# Side-chain replacements in a minibinder against a HicB-like antitoxin

Target sequence: MRKIDLKIAIWKEGKYYVAQCLNVDISSFGKTKKEALENLDEALALYFEDAKAEKVSKIEKPELVNISLKYA

Starting binder: DEELERLLEELRSAESNRRFVRIAVELLEAIKEKIDELGLEDLKNIFNYQSRFIRYLLRRVEESDDEDRIRKARREITRRLARLVRMVPENQ

Predicted structure:
Amino acid sequence: MRKIDLKIAIWKEGKYYVAQCLNVDISSFGKTKKEALENLDEALALYFEDAKAEKVSKIEKPELVNISLKYA
Amino acid sequence: DEELERLLEELRSAESNRRFVRIAVELLEAIKEKIDELGLEDLKNIFNYQSRFIRYLLRRVEESDDEDRIRKARREITRRLARLVRMVPENQ
């Protein structure tokens, strides 16, 4: 069994936590951070059962930055 | 919501993969319509994230020749749709 290094971002949308894998377009959610991550782990496990034909994007040193968009 | 709960029950009892896919798509559309109707802006993003993965799994149900992979995909689709139904305010 091979280990895959995945980068996960977590944030809130209203009263729910969203956990998004950055390497593949898969997310999950939950009322707690732990729940969101557990649900994401289940989804990723299912996804990678079939991912033999898909390439996993490598993401190095992800950063969060603030950008202020200015309108007229 | 009685309509969303009915569709979820139909999904759980779908005997064929084709019927399962049709009901799942109908349920996704009904959930989106409720979110839009009730103005649940915070749920729109969550719904969109889940819809993308659910639609990916639906293609697996349509295209796979592996019964075990189909069964797992249908279970995960159903679980995710059930969670989305519970997020609509009329169901806690």
């Amino acid at each position: 069994m091979r280990k895959i290094d995945l980068k996960i971002a977590i944030w809130k949308e209203g009263k729910y936590y969203v956990a998004q894998c950055l390497n593949v377009d898969i997310s999950s959610f939950g009322k707690t951070k732990k729940e969101a991550l557990e649900n994401l782990d289940e989804a990723l496990a299912l996804y990678f059962e079939d991912a033999k034909a898909e390439k996993v994007s490598k993401i190095e040193k992800p950063e969060l930055v603030n950008i202020s968009l200015k309108y007229a | 919501d009685e309509e969303l709960e009915r569709l979820l029950e139909e999904l759980r009892s779908a005997e064929s993969n084709r019927r399962f896919v049709r009901i799942a798509v109908e349920l996704l559309e009904a959930i989106k319509e409720k979110i839009d109707e009730l103005g649940l802006e915070d749920l729109k993003n969550i719904f969109n994230y889940q819809s993308r993965f659910i639609r990916y799994l639906l293609r697996r149900v349509e295209e796979s020749d592996d019964e075990d992979r189909i069964r797992k995909a249908r279970r995960e689709i159903t679980r995710r749709l059930a969670r989305l139904v519970r997020m609509v305010p009329e169901n806690q």

The target is a bacterial HicB-like antitoxin domain-containing protein. The site spans a strand surface (Trp11, Glu13, Tyr16, Val18, Gln20, Ser27, Ser28, Phe29), a helix (Asn39, Glu42, Ala43, Leu46, Tyr47, Glu49) and adjoining loops (Gly14, Lys15, Asp25, Ile26, Lys31, Asp50). All structures and effects described here are model predictions, untested by experiment.

Replacements refer to the 92-residue helical binder. Each mutant is made from, and compared with, the incumbent, the best design so far. The first incumbent is the starting binder, which the model cannot place reliably on the target.

## Binder helices 3 and 4

The mutant p.Arg83Ile, in helix 4, leaves predicted affinity essentially unchanged. Exchanging a long cation for a branched hydrocarbon still yields no dependable complex, and the starting binder is retained.

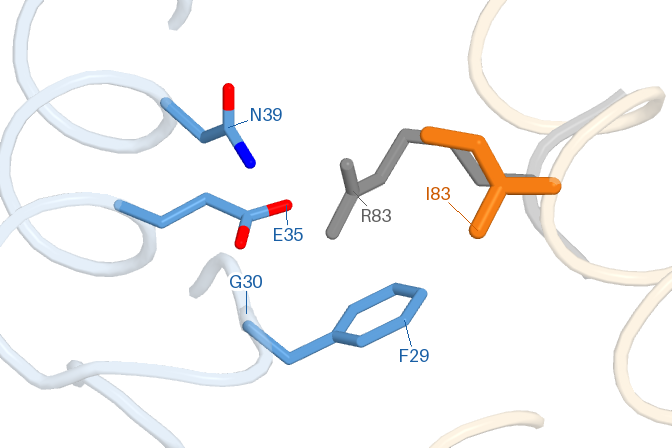
Replacement p.Arg83Ile near target Phe29, Glu35 and Asn39, with the old side chain gray, the new one orange and target residues blue. Only one of the repeated predictions is pictured each time, with dashes for its possible hydrogen bonds; the discussion ignores those that don't recur across predictions.

With p.Gln50Glu/p.Arg79Ser, computed binding stays about level. Binder Glu50, in helix 3, lies against target Phe29, while Ser79, in helix 4, finds no lasting partner. The aromatic contact brings no evident advantage, and neither replacement is kept.

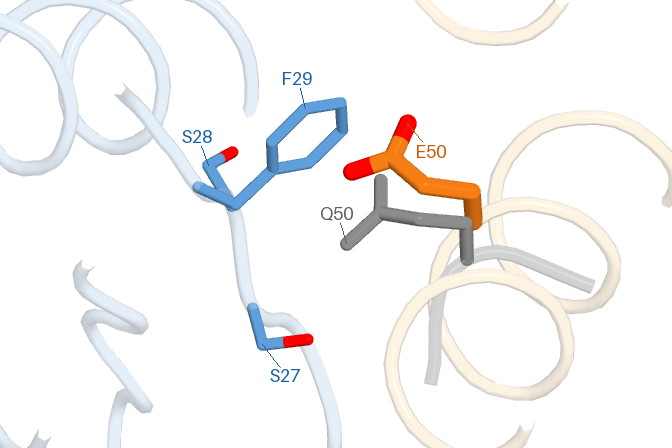
Replacement p.Gln50Glu with target Ser27, Ser28 and Phe29.

The mutant p.Tyr56His/p.Arg83Met is about as likely to bind as the start, by the model. Binder His56, in helix 3, grazes target Tyr47, and Met83 rests on target Phe29. Methionine is a plausible neighbor for an aromatic ring, but the pair is not carried forward.

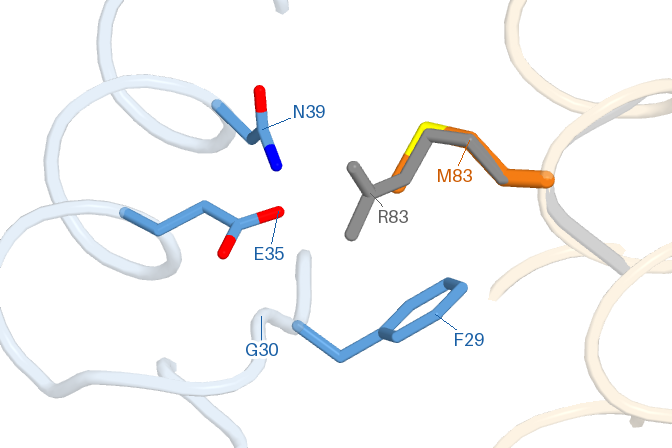
Replacement p.Arg83Met with target Phe29, Glu35 and Asn39.

For p.Arg69Leu, in helix 4, predicted affinity increases greatly. The binder now has a defined position, with Leu69 against target Asp50, just past the end of the target helix. Arginine might seem the better match for this acidic region, so charge does not explain the result. Leucine may offer a compact, less flexible surface that lets the helices settle together. This mutant becomes the incumbent.

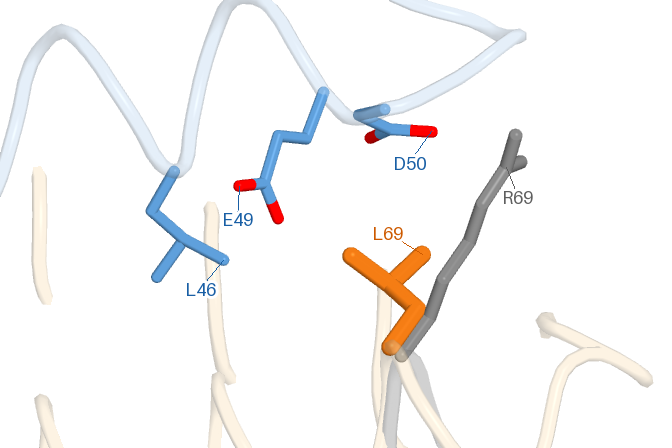
Replacement p.Arg69Leu with target Leu46, Glu49 and Asp50.

## The target's strand edge and helix face

Computed binding hardly moves with p.Glu5Arg/p.Asn45Arg. Binder position 5, in helix 1, has no persistent target contact in either form. In helix 3, the hydrogen bond from Asn45 to target Glu13 gives way to a salt bridge from Arg45. One polar link apparently substitutes for another, and the incumbent stands.

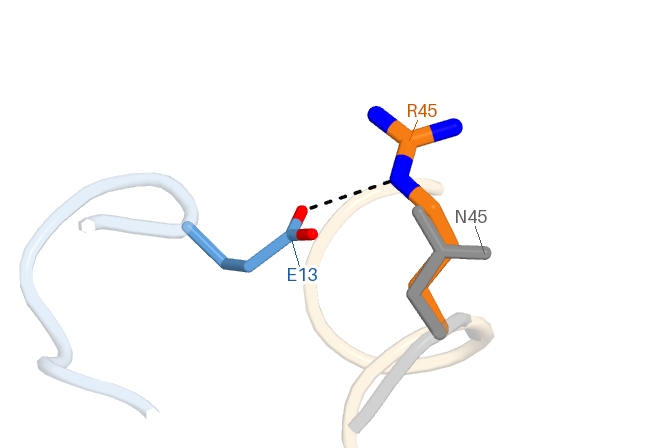
Replacement p.Asn45Arg with target Glu13.

The combination p.Leu57Pro/p.Glu76Gln/p.Arg83Gln is predicted to impair binding severely. In the incumbent, binder Leu57 and Glu76 both lean on target Leu46, and Arg83 lies along target Phe29 and Asn39; the mutant has no reliable placement. Gln76 would remove a like-charge approach to target Glu42, but proline lacks the backbone hydrogen-bond donor that helix 3 needs. Helix disruption is a likely contributor, though it is not isolated. The set is dropped.

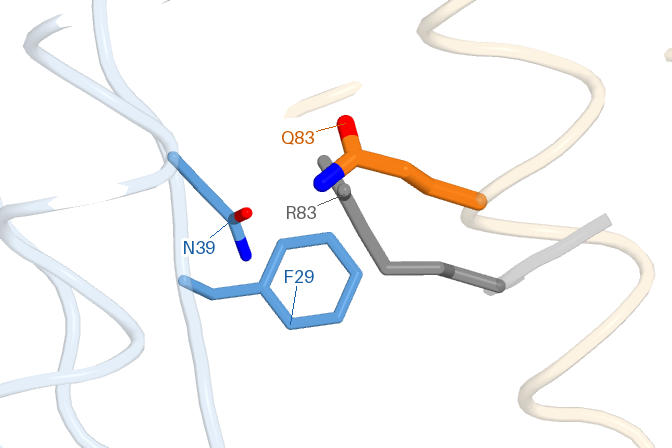
Replacement p.Arg83Gln with target Phe29 and Asn39.

The combination p.Asp42Ala/p.Glu62Leu/p.Ala73Ser is expected to enhance affinity. Binder position 42, in helix 3, shifts its contact from target Gly14 to Glu13, where a neutral methyl group may fit better than a carboxylate. Position 62 stays off the interface, and Ser73 skims target Leu46 as alanine did.

Elsewhere, binder Arg60 gains hydrogen bonds to the backbone of target Leu46 and Tyr47, and Arg83 gains a salt bridge to target Glu35, while Tyr56 loses its hydrogen bond to target Asp50. The credit cannot be divided, and all three replacements enter the incumbent.

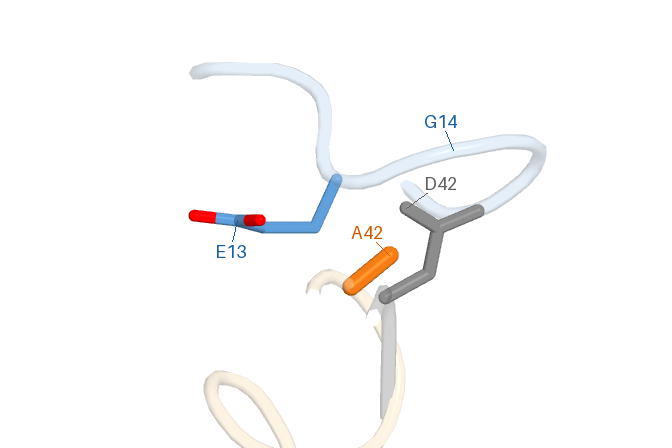
Replacement p.Asp42Ala with target Glu13 and Gly14.

## Polar contacts around the target's strands

With p.Glu90Asp, near the end of helix 4, computed binding goes down. Binder Glu90 makes a backbone hydrogen bond with target Lys15, a hydrogen bond with Tyr16 and a salt bridge with Lys31. Asp90 holds none of these, and binder Asn91 also loses its bond to target Tyr16. A new backbone hydrogen bond between binder Tyr49 and target Ser27 does not compensate. Because the charge is conserved, reach is the probable issue: aspartate is one methylene shorter. Glutamate stays.

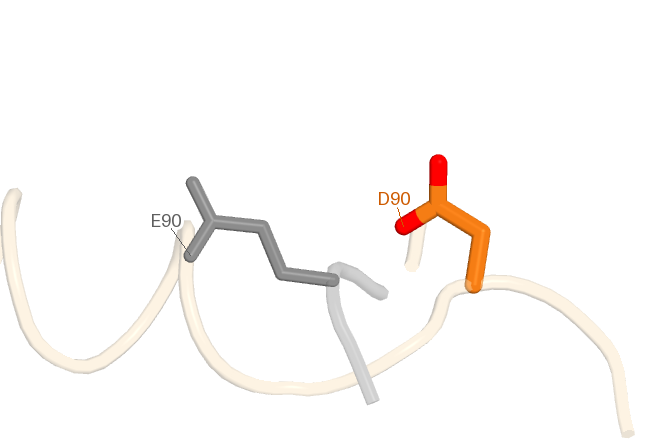
Replacement p.Glu90Asp, with the old binder superposed on the new pose and no target residue near enough to draw.

Predicted affinity decreases for p.Arg52Lys/p.Arg79Lys/p.Arg80Met. Binder Lys52 preserves the salt bridge to target Asp25, and Lys79 preserves that to target Glu42 but not the hydrogen bond to Asn39. Met80 gives up the hydrogen bonds of Arg80 to target Ser28 and the Ser27 backbone. Binder Arg83 also loses its links to target Glu35 and the Phe29 backbone, although Gln50 gains one to the Ser27 backbone. The net loss of polar contacts may matter, but no single replacement can be blamed, and the mutant is set aside.

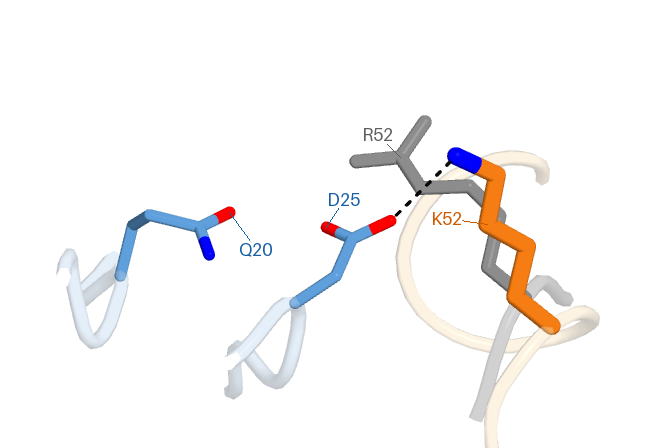
Replacement p.Arg52Lys with target Gln20 and Asp25.

## Between the target's strands and helix

The mutant p.Ala42Arg/p.Arg52Trp/p.Phe53Val/p.Arg60Val is far less likely to bind, by the model. All four positions are in helix 3. Binder Arg42 only brushes target Glu13 and Gly14, and Trp52 forfeits the salt bridge to target Asp25. Phe53 spans target Ile26, Ala43 and Tyr47, whereas the smaller Val53 meets Ile26 and Ser27. Val60 can reproduce neither the backbone hydrogen bonds of Arg60 nor its salt bridge to target Asp50. Hydrogen bonds gained elsewhere seem insufficient to offset the lost hydrophobic filling and charge pairing, and the incumbent remains.

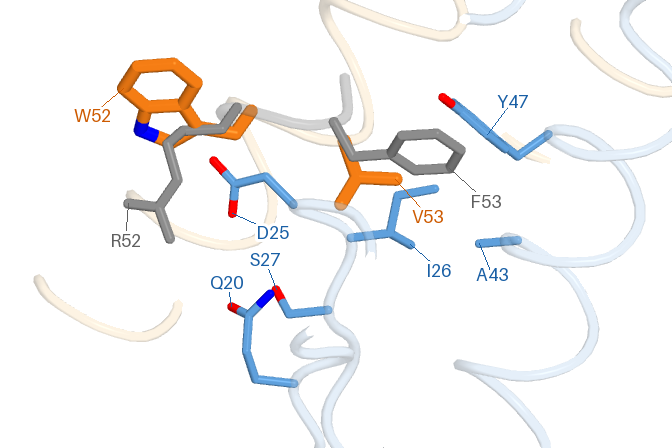
Replacements p.Phe53Val and p.Arg52Trp with target Asp25, Ile26, Ser27, Ala43 and Tyr47.

The set p.Tyr56Gln/p.Leu69Met/p.Arg83Tyr is expected to reduce affinity sharply. The model no longer finds a trustworthy complex. In the incumbent, binder Tyr56 rests on target Tyr47, Leu69 on Glu49 and Asp50, and Arg83 on Phe29, with a salt bridge to Glu35. Losing an aromatic ring, a branched side chain or a positive charge could each contribute, and none of the replacements is adopted.

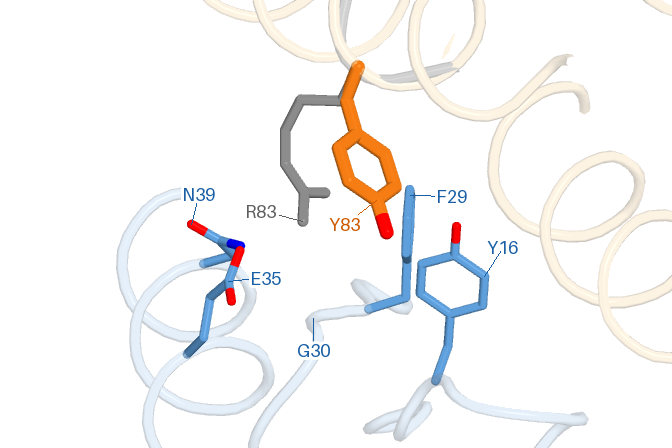
Replacement p.Arg83Tyr, with the mutant superposed on the earlier pose, beside target Tyr16, Phe29, Glu35 and Asn39.

## The target's strand face

With p.Arg19Glu/p.Tyr49Arg, computed binding goes up. Binder position 19, in helix 2, stays clear of the target. In helix 3, Tyr49 covers target Trp11, Glu13 and Val18 and hydrogen-bonds to Glu13, whereas Arg49 forms a salt bridge with Glu13.

Binder Ile46 now reaches target Val18 and Gln50 bonds to the target Ser27 backbone, while Asn45 largely releases target Glu13 and Phe53 leaves Tyr47. Charge pairing and a reseated helix 3 plausibly account for the gain, although an indirect effect of Glu19 is not excluded. Both replacements join the incumbent.

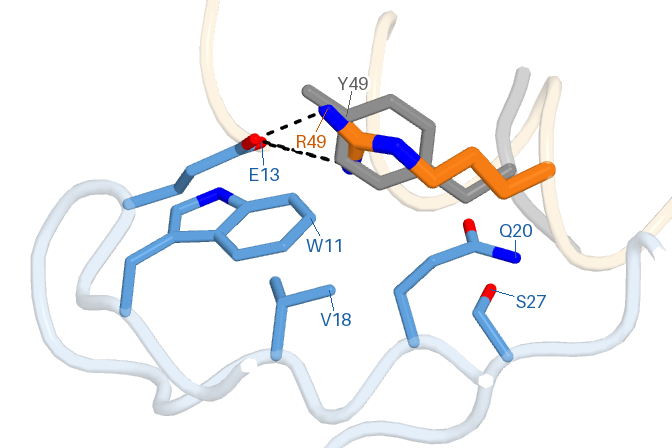
Replacement p.Tyr49Arg with target Trp11, Glu13 and Val18.

For p.Asn45Glu/p.Gln50Phe/p.Leu69Asn/p.Arg80Tyr, predicted affinity decreases steeply. The binder's position becomes uncertain. Glu45 would bring an acid near target Glu13, Phe50 cannot make the side-chain hydrogen bonds of Gln50 to target Ser27, and Asn69 removes the leucine at the target helix end. Tyr80 displaces an arginine bonded to target Ser27 and Ser28. These effects cannot be separated, and the mutant is discarded.

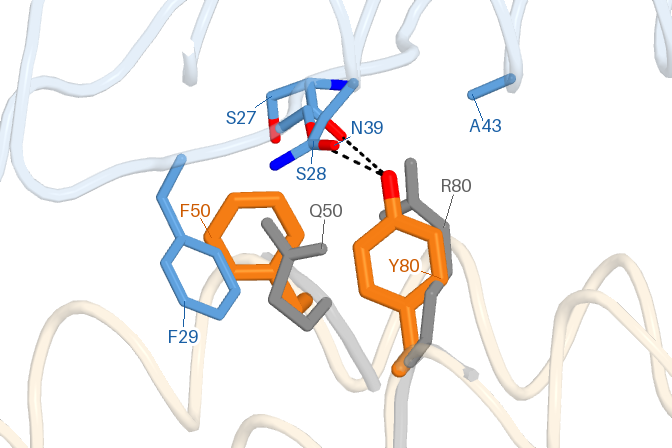
Replacements p.Arg80Tyr and p.Gln50Phe with target Ser27, Ser28, Phe29, Asn39 and Ala43.

The mutant p.Arg49Pro/p.Gln50His/p.Phe53Tyr/p.Leu69Gln is predicted to impair binding greatly. Binder Pro49 abandons the salt bridge to target Glu13 and may distort helix 3. His50 lies against target Ser28 and Phe29 without bonding to Ser27. Tyr53 adds a hydrogen bond to the target Ala43 backbone, and Gln69 adds one to target Glu49, but farther away binder Glu90 loses target Lys15, Tyr16 and Lys31. The new bonds apparently do not make up for these losses, so the incumbent is unchanged.

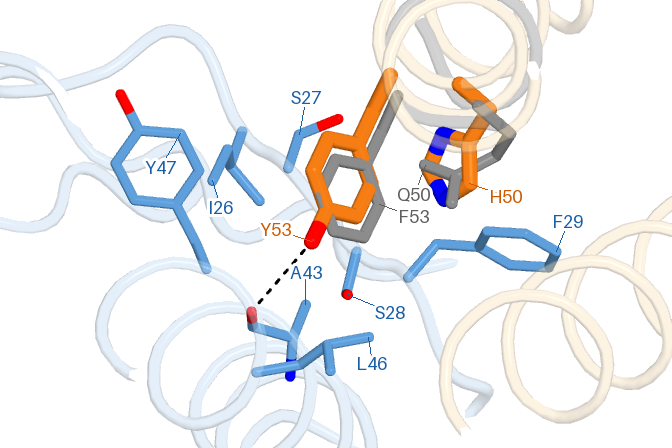
Replacements p.Phe53Tyr and p.Gln50His with target Ile26, Ser27, Ser28, Phe29 and Ala43.

## Target Ser27 and the helix acids

The mutant p.Glu29Asp/p.Ile35Val/p.Arg79Lys/p.Arg80Gln is more likely to bind, by the model. Binder positions 29 and 35, in helix 2, make no steady contact before or after. Lys79 maintains the salt bridge to target Glu42. Gln80 relinquishes the hydrogen bonds to target Ser27 and Ser28 and only skirts Ala43.

Binder Phe53 regains target Tyr47 and Arg83 pairs with target Glu42, though Asp68 approaches the like-charged target Glu49 and Lys72 leaves target Leu46. The shorter side chain at 80 may permit this repacking, but the contacts give no clear explanation. The result also suggests that neither Lys79 nor the loss of the Arg80 bonds alone explains the earlier decline with p.Arg52Lys/p.Arg79Lys/p.Arg80Met. All four replacements are carried forward.

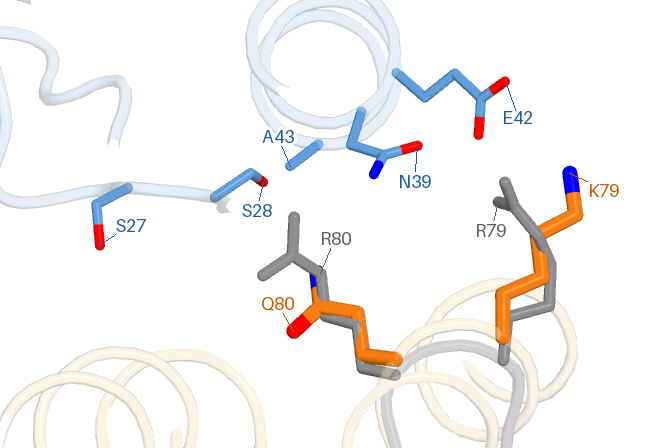
Replacements p.Arg80Gln and p.Arg79Lys with target Ser27, Ser28, Asn39, Glu42 and Ala43.

With p.Gln50Phe alone, computed binding goes down substantially. Binder Gln50 hydrogen-bonds to both the backbone and side chain of target Ser27 while touching Phe29. Phe50 spreads over target Ser27, Ser28 and Phe29 without those bonds, and binder Arg83 loses its contact with target Phe29. The ring probably covers polar groups it cannot satisfy and crowds its neighbors. Glutamine is retained.

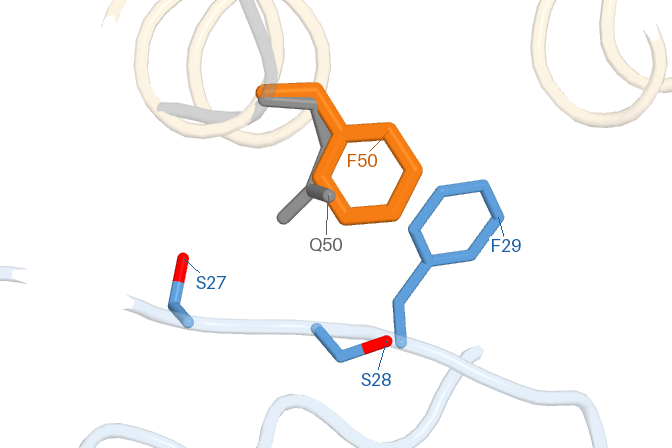
Replacement p.Gln50Phe with target Ser27, Ser28 and Phe29.

The replacement p.Lys72His, in helix 4, is expected to reduce affinity markedly. Binder Lys72 forms a salt bridge with target Glu49, whereas the mutant cannot be docked with confidence. Histidine is shorter and mostly neutral, so it may leave target Glu49 uncompensated near binder Asp68. Lysine stays.

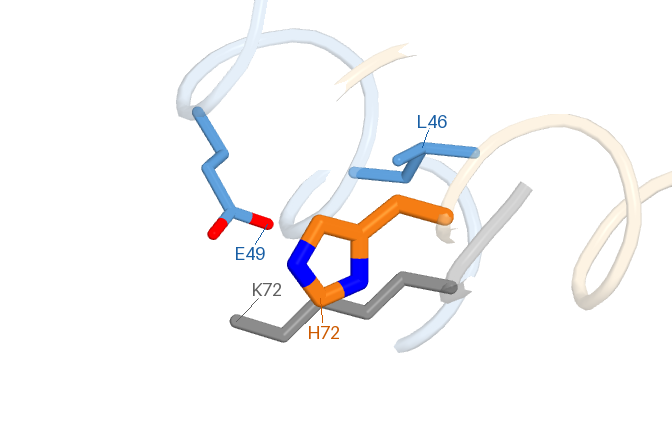
Replacement p.Lys72His with target Leu46 and Glu49.

## The overall complex

The best design carries p.Arg19Glu/p.Glu29Asp/p.Ile35Val/p.Asp42Ala/p.Tyr49Arg/p.Glu62Leu/p.Arg69Leu/p.Ala73Ser/p.Arg79Lys/p.Arg80Gln. Its predicted affinity is far above that of the start, and its interface, formed by helices 3 and 4, is confidently modelled.

Final binder: DEELERLLEELRSAESNREFVRIAVELLDAIKEKVDELGLEALKNIFNRQSRFIRYLLRRVLESDDEDLIRKSRREITKQLARLVRMVPENQ

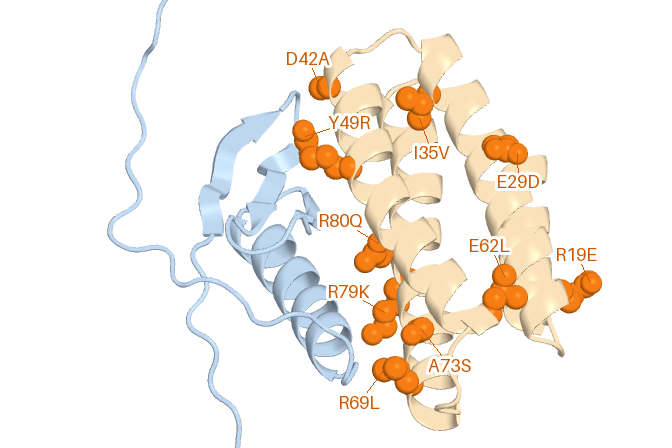
The final complex, with the target pale blue, the binder pale orange and side chains that differ from the start as orange spheres.

## What the predictions favor

Single replacements give the firmest guidance. The predictions favor binder Leu69 against target Glu49 and Asp50, Gln50 as a hydrogen-bond partner for target Ser27, a long cation at 72 for target Glu49, and the full reach of Glu90 toward target Lys15, Tyr16 and Lys31.

Other preferences rest on combined replacements or the final structure. Hydrophobic binder residues fill the middle: Phe53 against target Ile26, Ala43 and Tyr47, Tyr56 against Tyr47, Leu57 against Leu46, and Ile46, Leu84 and Met87 around Phe29. Cations meet the surrounding acids, with binder Arg49 at target Glu13, Arg52 at Asp25, Arg60 at Asp50, and Lys79 and Arg83 at Glu42. Small, neutral Ala42 sits well beside target Glu13.

The predictions disfavor phenylalanine at binder position 50, histidine at 72 and aspartate at 90. Less directly, they argue against proline within helix 3, abandoning Leu69, and trading the charged rim or the Phe53 ring for side chains that cannot reach or pair with the same target residues.